# A nanobody against a Spirosoma LytTR family transcriptional regulator

Target sequence: MNQSVNSSAGSIKLPGQDRPLALKAIVRLQGFGNYTWVYLSTQPRPMLVALTLKWFEAQLPGFVRVHKSELINPAFIRALVFDDALQSTVCLLGEYKAKVSRRRLEQVVAKLNRLASPKRKGPAYTLPKSTLIPELV

Starting nanobody: EVQLVESGGGLVQPGRSLTLSCAASGFTFSGRGMGWYRQAPGKQRELVAAIVDDATYYADSVKGRFTISRDNAKNSIYLQMNSLRPEDTALYYCAAPDNNTSDDAYWGQGTQVTVSS

Co-folded model of the target and the binder:
């Protein structure tokens, strides 16, 4: 079920909260067992919510799952840094760097390019050539 | 690999204090939190306190009595437990999210806290 069916201007109702939380205020979400850290642009203190990251991913189709424990709002992505020796990272506007799982990298790039403005010519992100990277088993 | 070692549990009277410690190794700490869970007999494991960078969270049942802190130099977190009640009796676990390829938080072996007269 797409979250947007129940959203007015992109918000989500969370347990224990009287008011819906605006999706544009969510910077990223980080899994933590049965809880999720919800980082907000509107305040320095993140929320800790008794819902799983998998649940949030299902409710937030416009967000990008870059890692098993990281779900990112693409509006806050400053850069995607590729690294053939280490995991690639997504750099956010708060200087936070989220790891990108190797197995997710291709689909992350594809999703970010699909979410880019239709006015933009060409892809916003391009995977590096593999000429300098040994073939991965 | 991640290793978590809890210490500081014991048997204490109601109203007294204990400090739990958790030393972590193999864990990248910045931007990733650690926390304390507890499990009383016959109950589900529950989150007690968590810390990521300078942000802290506490379960309502312990707020005002327990304080979580961290020492980056020792790669450790602490739980100061004041005004202990019999209801705080549980096995206390240190937890760290996403410390390897596993989906689950790593758990230590736990340290027993028993509050009894």
């Amino acid at each position: 079920m797409n979250q947007s069916v129940n959203s007015s201007a992109g918000s989500i109702k969370l347990p224990g909260q009287d008011r819906p939380l605006a999706l544009k205020a969510i910077v990223r979400l980080q899994g933590f067992g049965n809880y999720t850290w919800v980082y907000l642009s509107t305040q320095p203190r993140p929320m800790l919510v008794a819902l799983t990251l998998k649940w949030f991913e299902a409710q937030l189709p416009g967000f990008v799952r870059v890692h098993k424990s990281e779900l990112i709002n693409p509006a806050f992505i400053r850069a995607l840094v590729f690294d053939d020796a280490l995991q690639s990272t997504v750099c956010l506007l708060g200087e936070y760097k989220a790891k990108v799982s190797r197995r997710r990298l291709e689909q992350v790039v594809a999703k970010l390019n699909r979410l880019a403005s239709p006015k933009r010519k060409g892809p916003a992100y391009t995977l590096p050539k593999s000429t300098l990277i040994p073939e991965l088993v | 690999e991640v290793q978590l070692v809890e210490s500081g549990g014991g048997l204490v009277q109601p109203g007294r204090s204990l400090t739990l410690s958790c030393a972590a190794s193999g864990f990248t700490f910045s931007g990733r939190g650690m926390g304390w869970y507890r499990q009383a007999p016959g109950k589900q494991r529950e989150l007690v306190a968590a810390i990521v960078d300078d942000a802290t969270y506490y379960a309502d049942s312990v707020k005002g009595r327990f304080t979580i802190s961290r020492d980056n130099a020792k790669n450790s977190i602490y739980l100061q437990m004041n005004s202990l009640r019999p209801e705080d009796t549980a096995l206390y676990y240190c937890a760290a999210p996403d410390n390897n390829t596993s989906d689950d938080a790593y758990w230590g072996q736990g340290t027993q806290v028993t509050v009894s007269s």

The site on this LytTR family regulator centered on strands bearing F32, Y35, W37 and L48, with loops contributing R45, P46, K68 and S69. Numbering is sequential along each chain and follows no antibody scheme. All structures and binding effects were computed, not measured. Each step modified the best design so far, called the parent.

## Step 1: G to T at position 35

Binder G35, in CDR1, grazed target F32. Per the calculation, threonine appeared to compromise binding. The variant could not be placed reliably, perhaps because there was little room for a side chain.

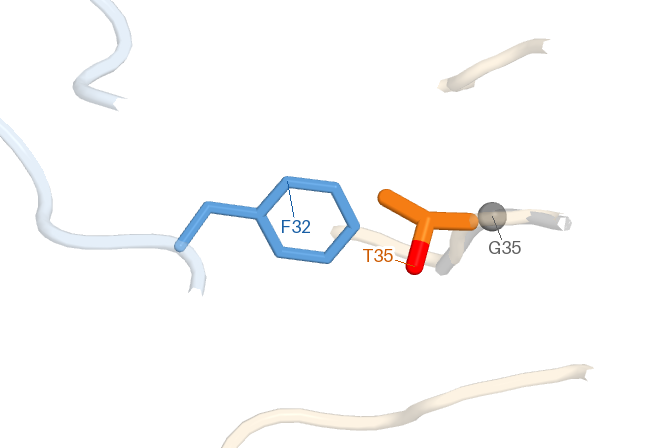
G (gray) to T (orange) at position 35, overlaid on the parent's pose, with target F32 (blue). Here and below, any dashes link polar atoms that lie close in one sampled model; the text follows the consensus of the predictions, so the two can differ.

## Step 2: G to R at position 31

Binder G31, in CDR1, brushed target R28, Q30, Y39 and Y96. The arginine variant was predicted to associate more readily and became the parent. R31 only skimmed target R28, Y39 and E95, which hardly explained the gain. Elsewhere, binder N99 gained a backbone hydrogen bond to target H67, while binder S102 lost one to target K68.

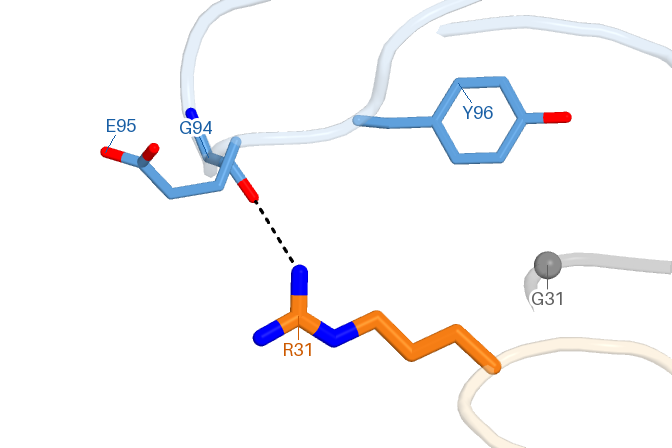
G to R at position 31, with target G94, E95 and Y96.

## Step 3: Y to N at position 57

Binder Y57, in CDR2, lay against target W37, R45 and L48 and hydrogen-bonded to the P46 backbone. According to the prediction, the asparagine variant bound far worse than the parent. No dependable complex emerged; the small amide probably could not cover the same surface.

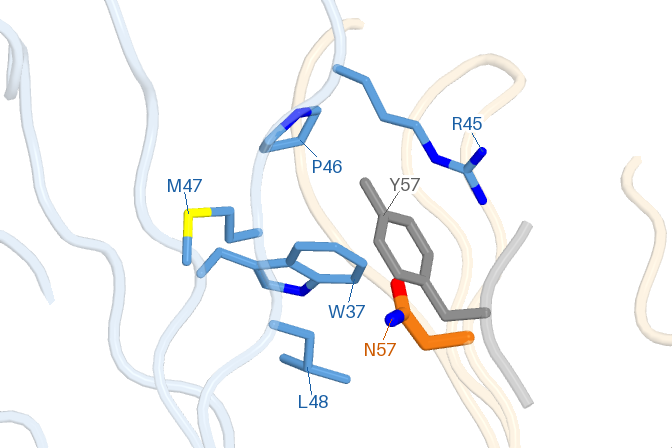
Y to N at position 57, with target W37, R45, P46 and L48.

## Step 4: G to E at position 35

Glutamate replaced binder G35, which lightly touched target F32. Modelled binding fell far below the parent's, with no clear pose. As with threonine, crowding was plausible, perhaps compounded by burying a charge.

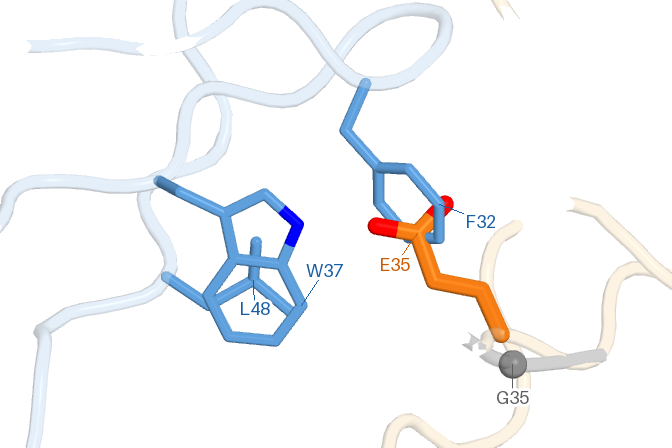
G to E at position 35, overlaid on the parent's pose, with target F32, W37 and L48.

## Step 5: Y to I at position 57 and D to L at position 104

Binder Y57 rested on target W37, R45 and L48, whereas D104, in CDR3, had no steady partner. The binder bearing both replacements was expected to stick far worse than the parent. Its placement was uncertain, and this step could not apportion the loss.

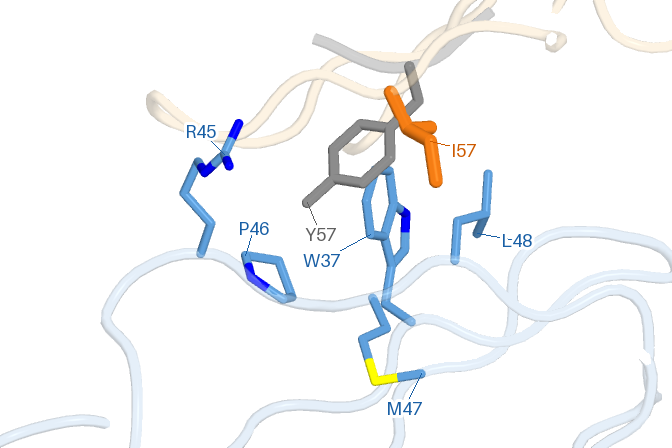
Y to I at position 57, with target W37, R45, P46 and L48.

## Step 6: Y to I at position 57

Isoleucine alone replaced binder Y57 on that same patch. Per the calculation, it appeared to compromise binding severely, again without a reliable pose. This replacement thus sufficed for a large loss, suggesting that hydrophobicity could not substitute for the ring and hydroxyl.

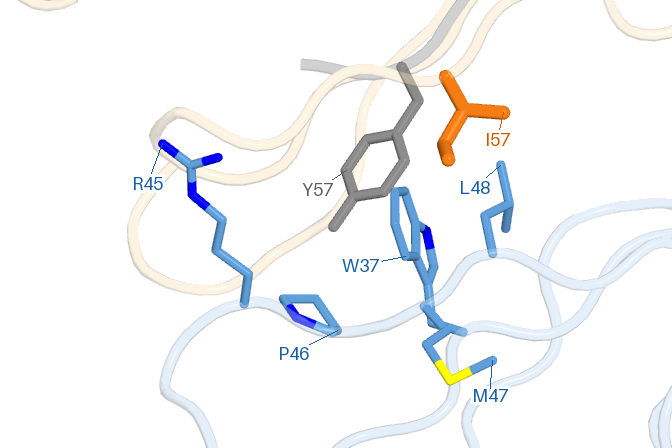
Y to I at position 57, with target W37, R45, P46 and L48.

## Step 7: T to I at position 56 and P to G at position 97

Binder T56 made a backbone hydrogen bond to target R45, and binder P97 leaned on target Q30. The double variant was predicted to associate less readily than the parent. Its contacts were unresolved, and neither replacement could be singled out.

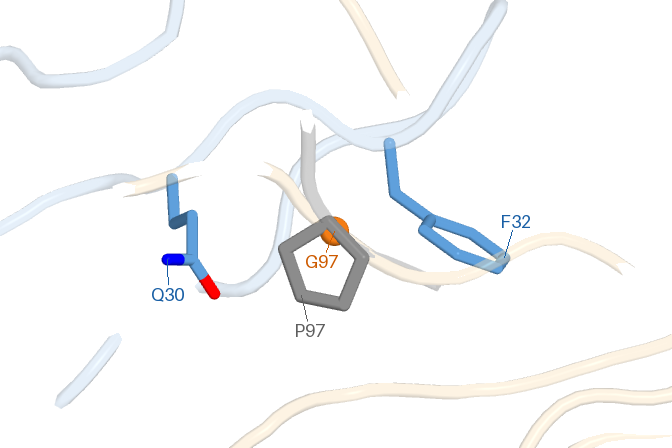
P to G at position 97, with target Q30 and F32.

## Step 8: A to W at position 105

Binder A105, in CDR3, just reached target G33. According to the prediction, the tryptophan variant bound better, and it became the parent. W105 packed against target F32 and G33, probably burying more nonpolar surface. The pose shifted: binder D54, A55 and Y57 gained packing with target R45, P46 and Y35, respectively, while binder Y37 lost its hold on target F32 and Y35.

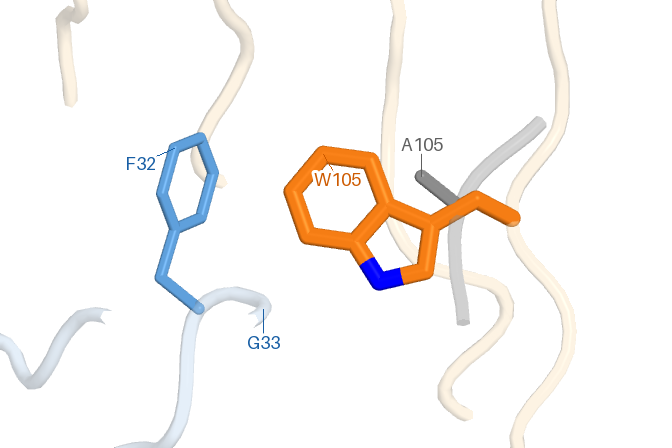
A to W at position 105, with the old binder overlaid on the new pose, beside target F32 and G33.

## Step 9: D to Q at position 54

Binder D54, in CDR2, lay against target R45. In predicted binding, the glutamine variant underperformed the parent. Q54 hydrogen-bonded to that arginine, but binder A55 lost its packing there. A neutral amide probably complemented the positive charge less well.

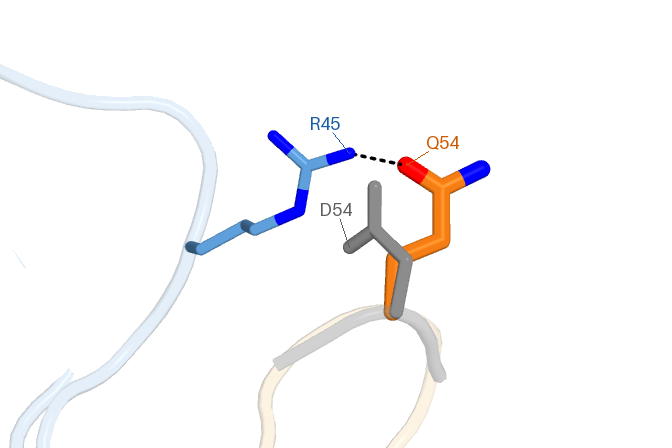
D to Q at position 54, with target R45.

## Step 10: D to Q at position 103

Binder D103, in CDR3, formed a salt bridge with target K68. The binder bearing glutamine was expected to stick worse than the parent. Q103 scarcely reached the lysine, and a shifted pose gave binder R31 and Y37 new contacts but undid the CDR2 packing gained in step 8. The charge pair may have anchored the loop.

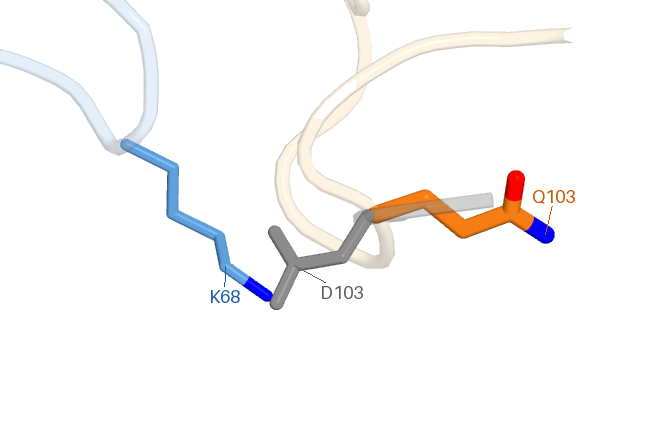
D to Q at position 103, with target K68.

## Step 11: Y to M at position 57

Binder Y57 now sat against target Y35 and L48. Per the calculation, methionine appeared to weaken binding greatly. No trustworthy pose resulted; a flexible chain presumably could not reproduce the flat ring's fit.

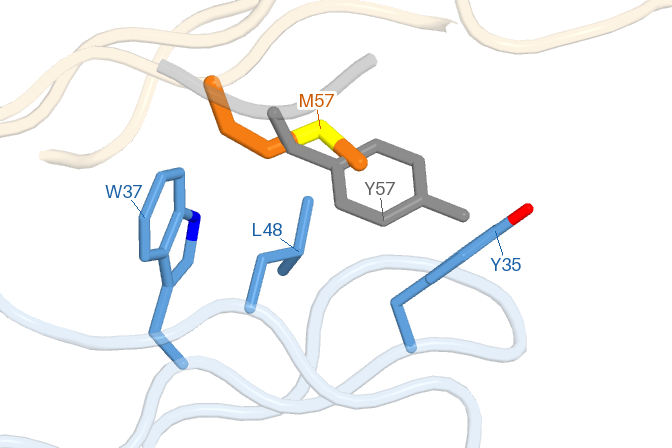
Y to M at position 57, with target Y35, W37 and L48.

## Step 12: P to G at position 97

Binder P97, in CDR3, now rested on target F32. The glycine variant was predicted to associate far less readily than the parent. Its placement was unclear, but glycine likely removed nonpolar contact and loosened the loop.

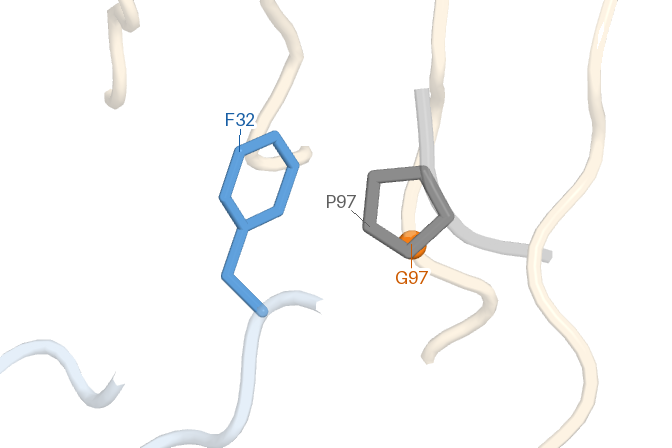
P to G at position 97, with target F32.

## Step 13: D to Y at position 54

Tyrosine replaced binder D54 beside target R45. According to the prediction, this variant bound worse than the parent. Y54 still met the arginine, but binder Y57 lost its packing against target Y35. A second neutral replacement again suggested that charge mattered.

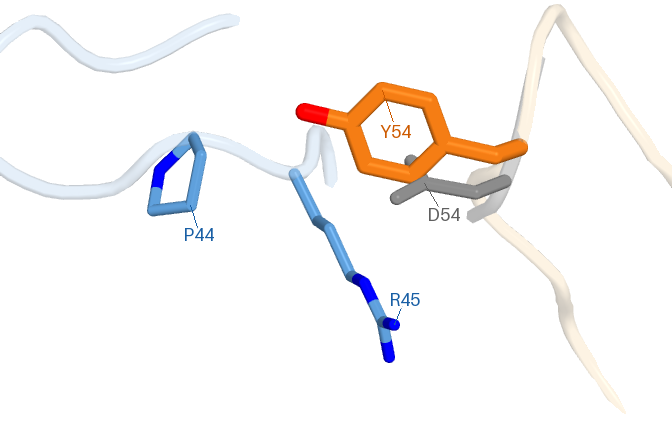
D to Y at position 54, with target P44 and R45.

## Step 14: V to L at position 52

Binder V52, in CDR2, pressed against target W37. The leucine variant outperformed the parent in modelled binding and was carried forward. L52 kept that contact, although binder A55 lost packing with target R45. The longer side chain may have fitted the indole better, though no added contact explained the gain.

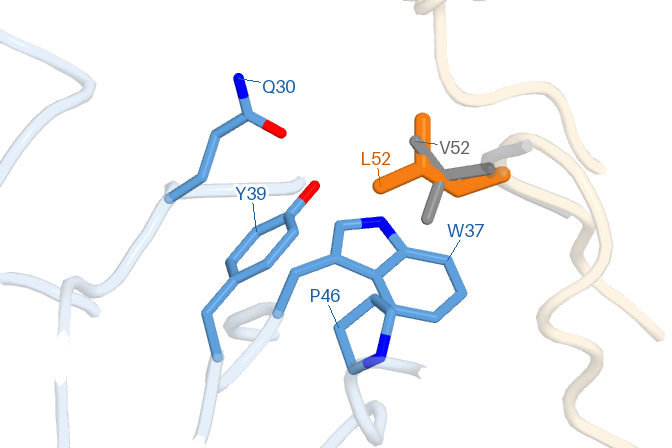
V to L at position 52, with target Q30, W37, Y39 and P46.

## Step 15: W to V at position 105

Binder W105 covered target F32 and G33. The binder bearing valine was expected to stick worse than the parent. V105 only grazed both, probably for lack of reach, and binder A50 and Y57 lost packing with target F32 and Y35, respectively.

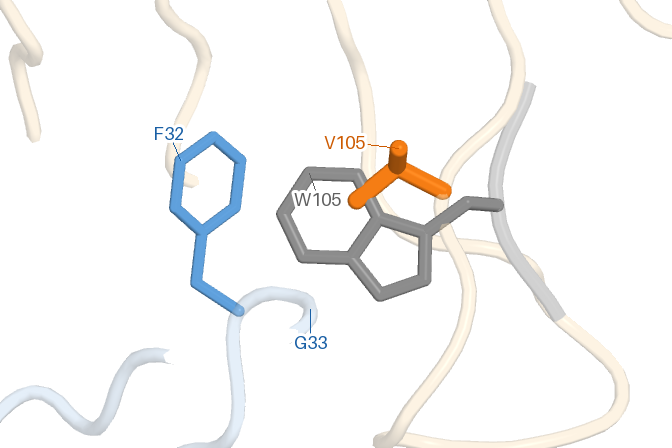
W to V at position 105, with the old binder overlaid on the new pose, beside target F32 and G33.

## Step 16: S to D at position 102

Binder S102, in CDR3, had no persistent target contact. Per the calculation, aspartate appeared neutral, and the parent was retained. D102 only brushed target K68, apparently forming no useful charge pair.

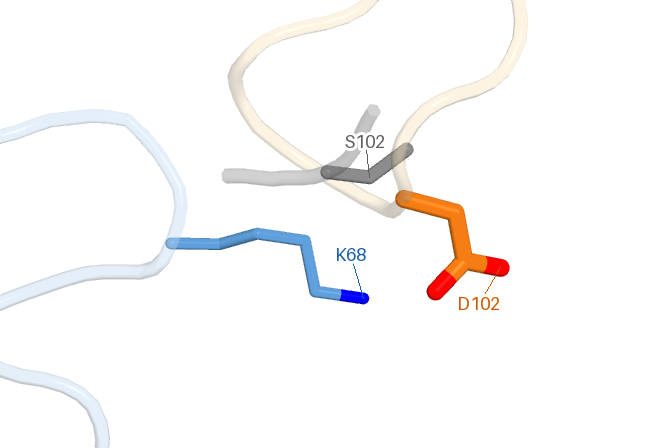
S to D at position 102, with target K68.

## Step 17: G to L at position 33

Binder G33, in CDR1, made glancing contact with target F32. The leucine variant was predicted to associate far less readily than the parent. No convincing complex formed, plausibly because the added bulk obstructed the target's ring.

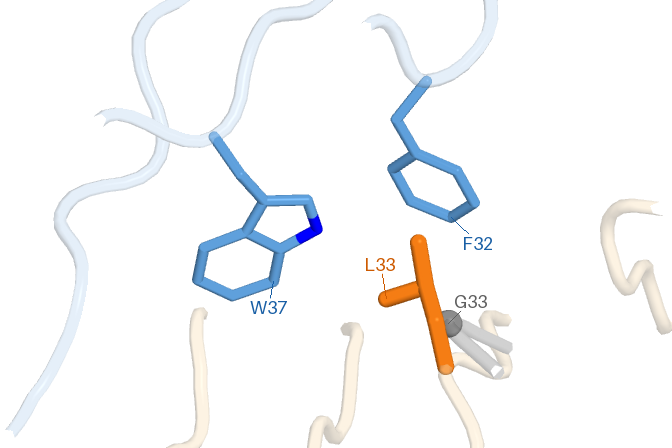
G to L at position 33, with target F32 and W37.

## Step 18: R to G at position 31 and W to F at position 105

Binder R31 skimmed target Y96, while binder W105 lay on target F32 and G33. According to the prediction, the double variant bound better than the parent, and both replacements were kept. Binder G31 had no steady contact, F105 preserved the aromatic packing, and D103 lost packing with target K68. The smaller ring apparently sufficed, but neither replacement could be credited separately.

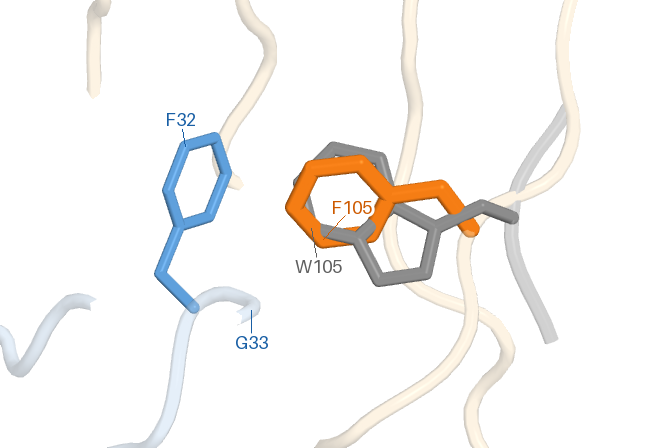
W to F at position 105, with target F32 and G33.

## The resulting design and the target's preferences

The best design overall came from step 18: EVQLVESGGGLVQPGRSLTLSCAASGFTFSGRGMGWYRQAPGKQRELVAAILDDATYYADSVKGRFTISRDNAKNSIYLQMNSLRPEDTALYYCAAPDNNTSDDFYWGQGTQVTVSS

Its predicted binding far exceeded that of the starting nanobody, with moderate confidence in the interface. The net replacements were V to L at position 52 and A to F at position 105.

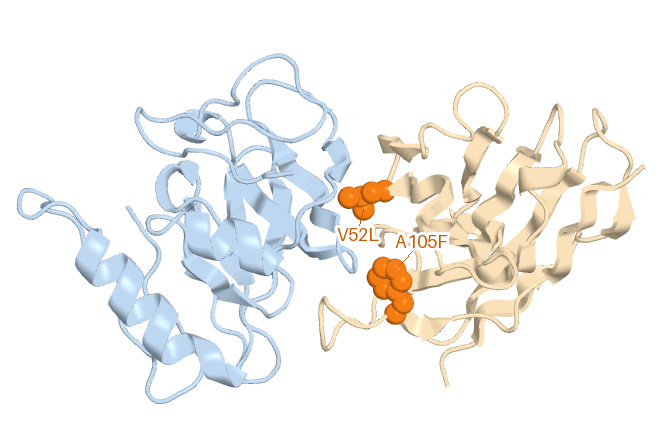
The whole final complex, with the target pale blue, the binder pale orange and side chains differing from the start as orange spheres.

The predictions favored nonpolar cover for the target's aromatic strands: binder Y57 on target Y35 and L48, binder L52 on target W37 and Y39, and binder P97 and an aromatic residue at 105 on target F32. Binder L47, A50 and A55 also packed against these strands but were never varied.

Near the target's loops, the predictions favored aspartate at binder position 54, salt-bridged to target R45 in the final model, and at 103, although its bridge to target K68 was not among the final contacts. They disfavored replacing binder glycines 33 and 35, removing the rings at 57, 97 or 105, and neutralizing either aspartate.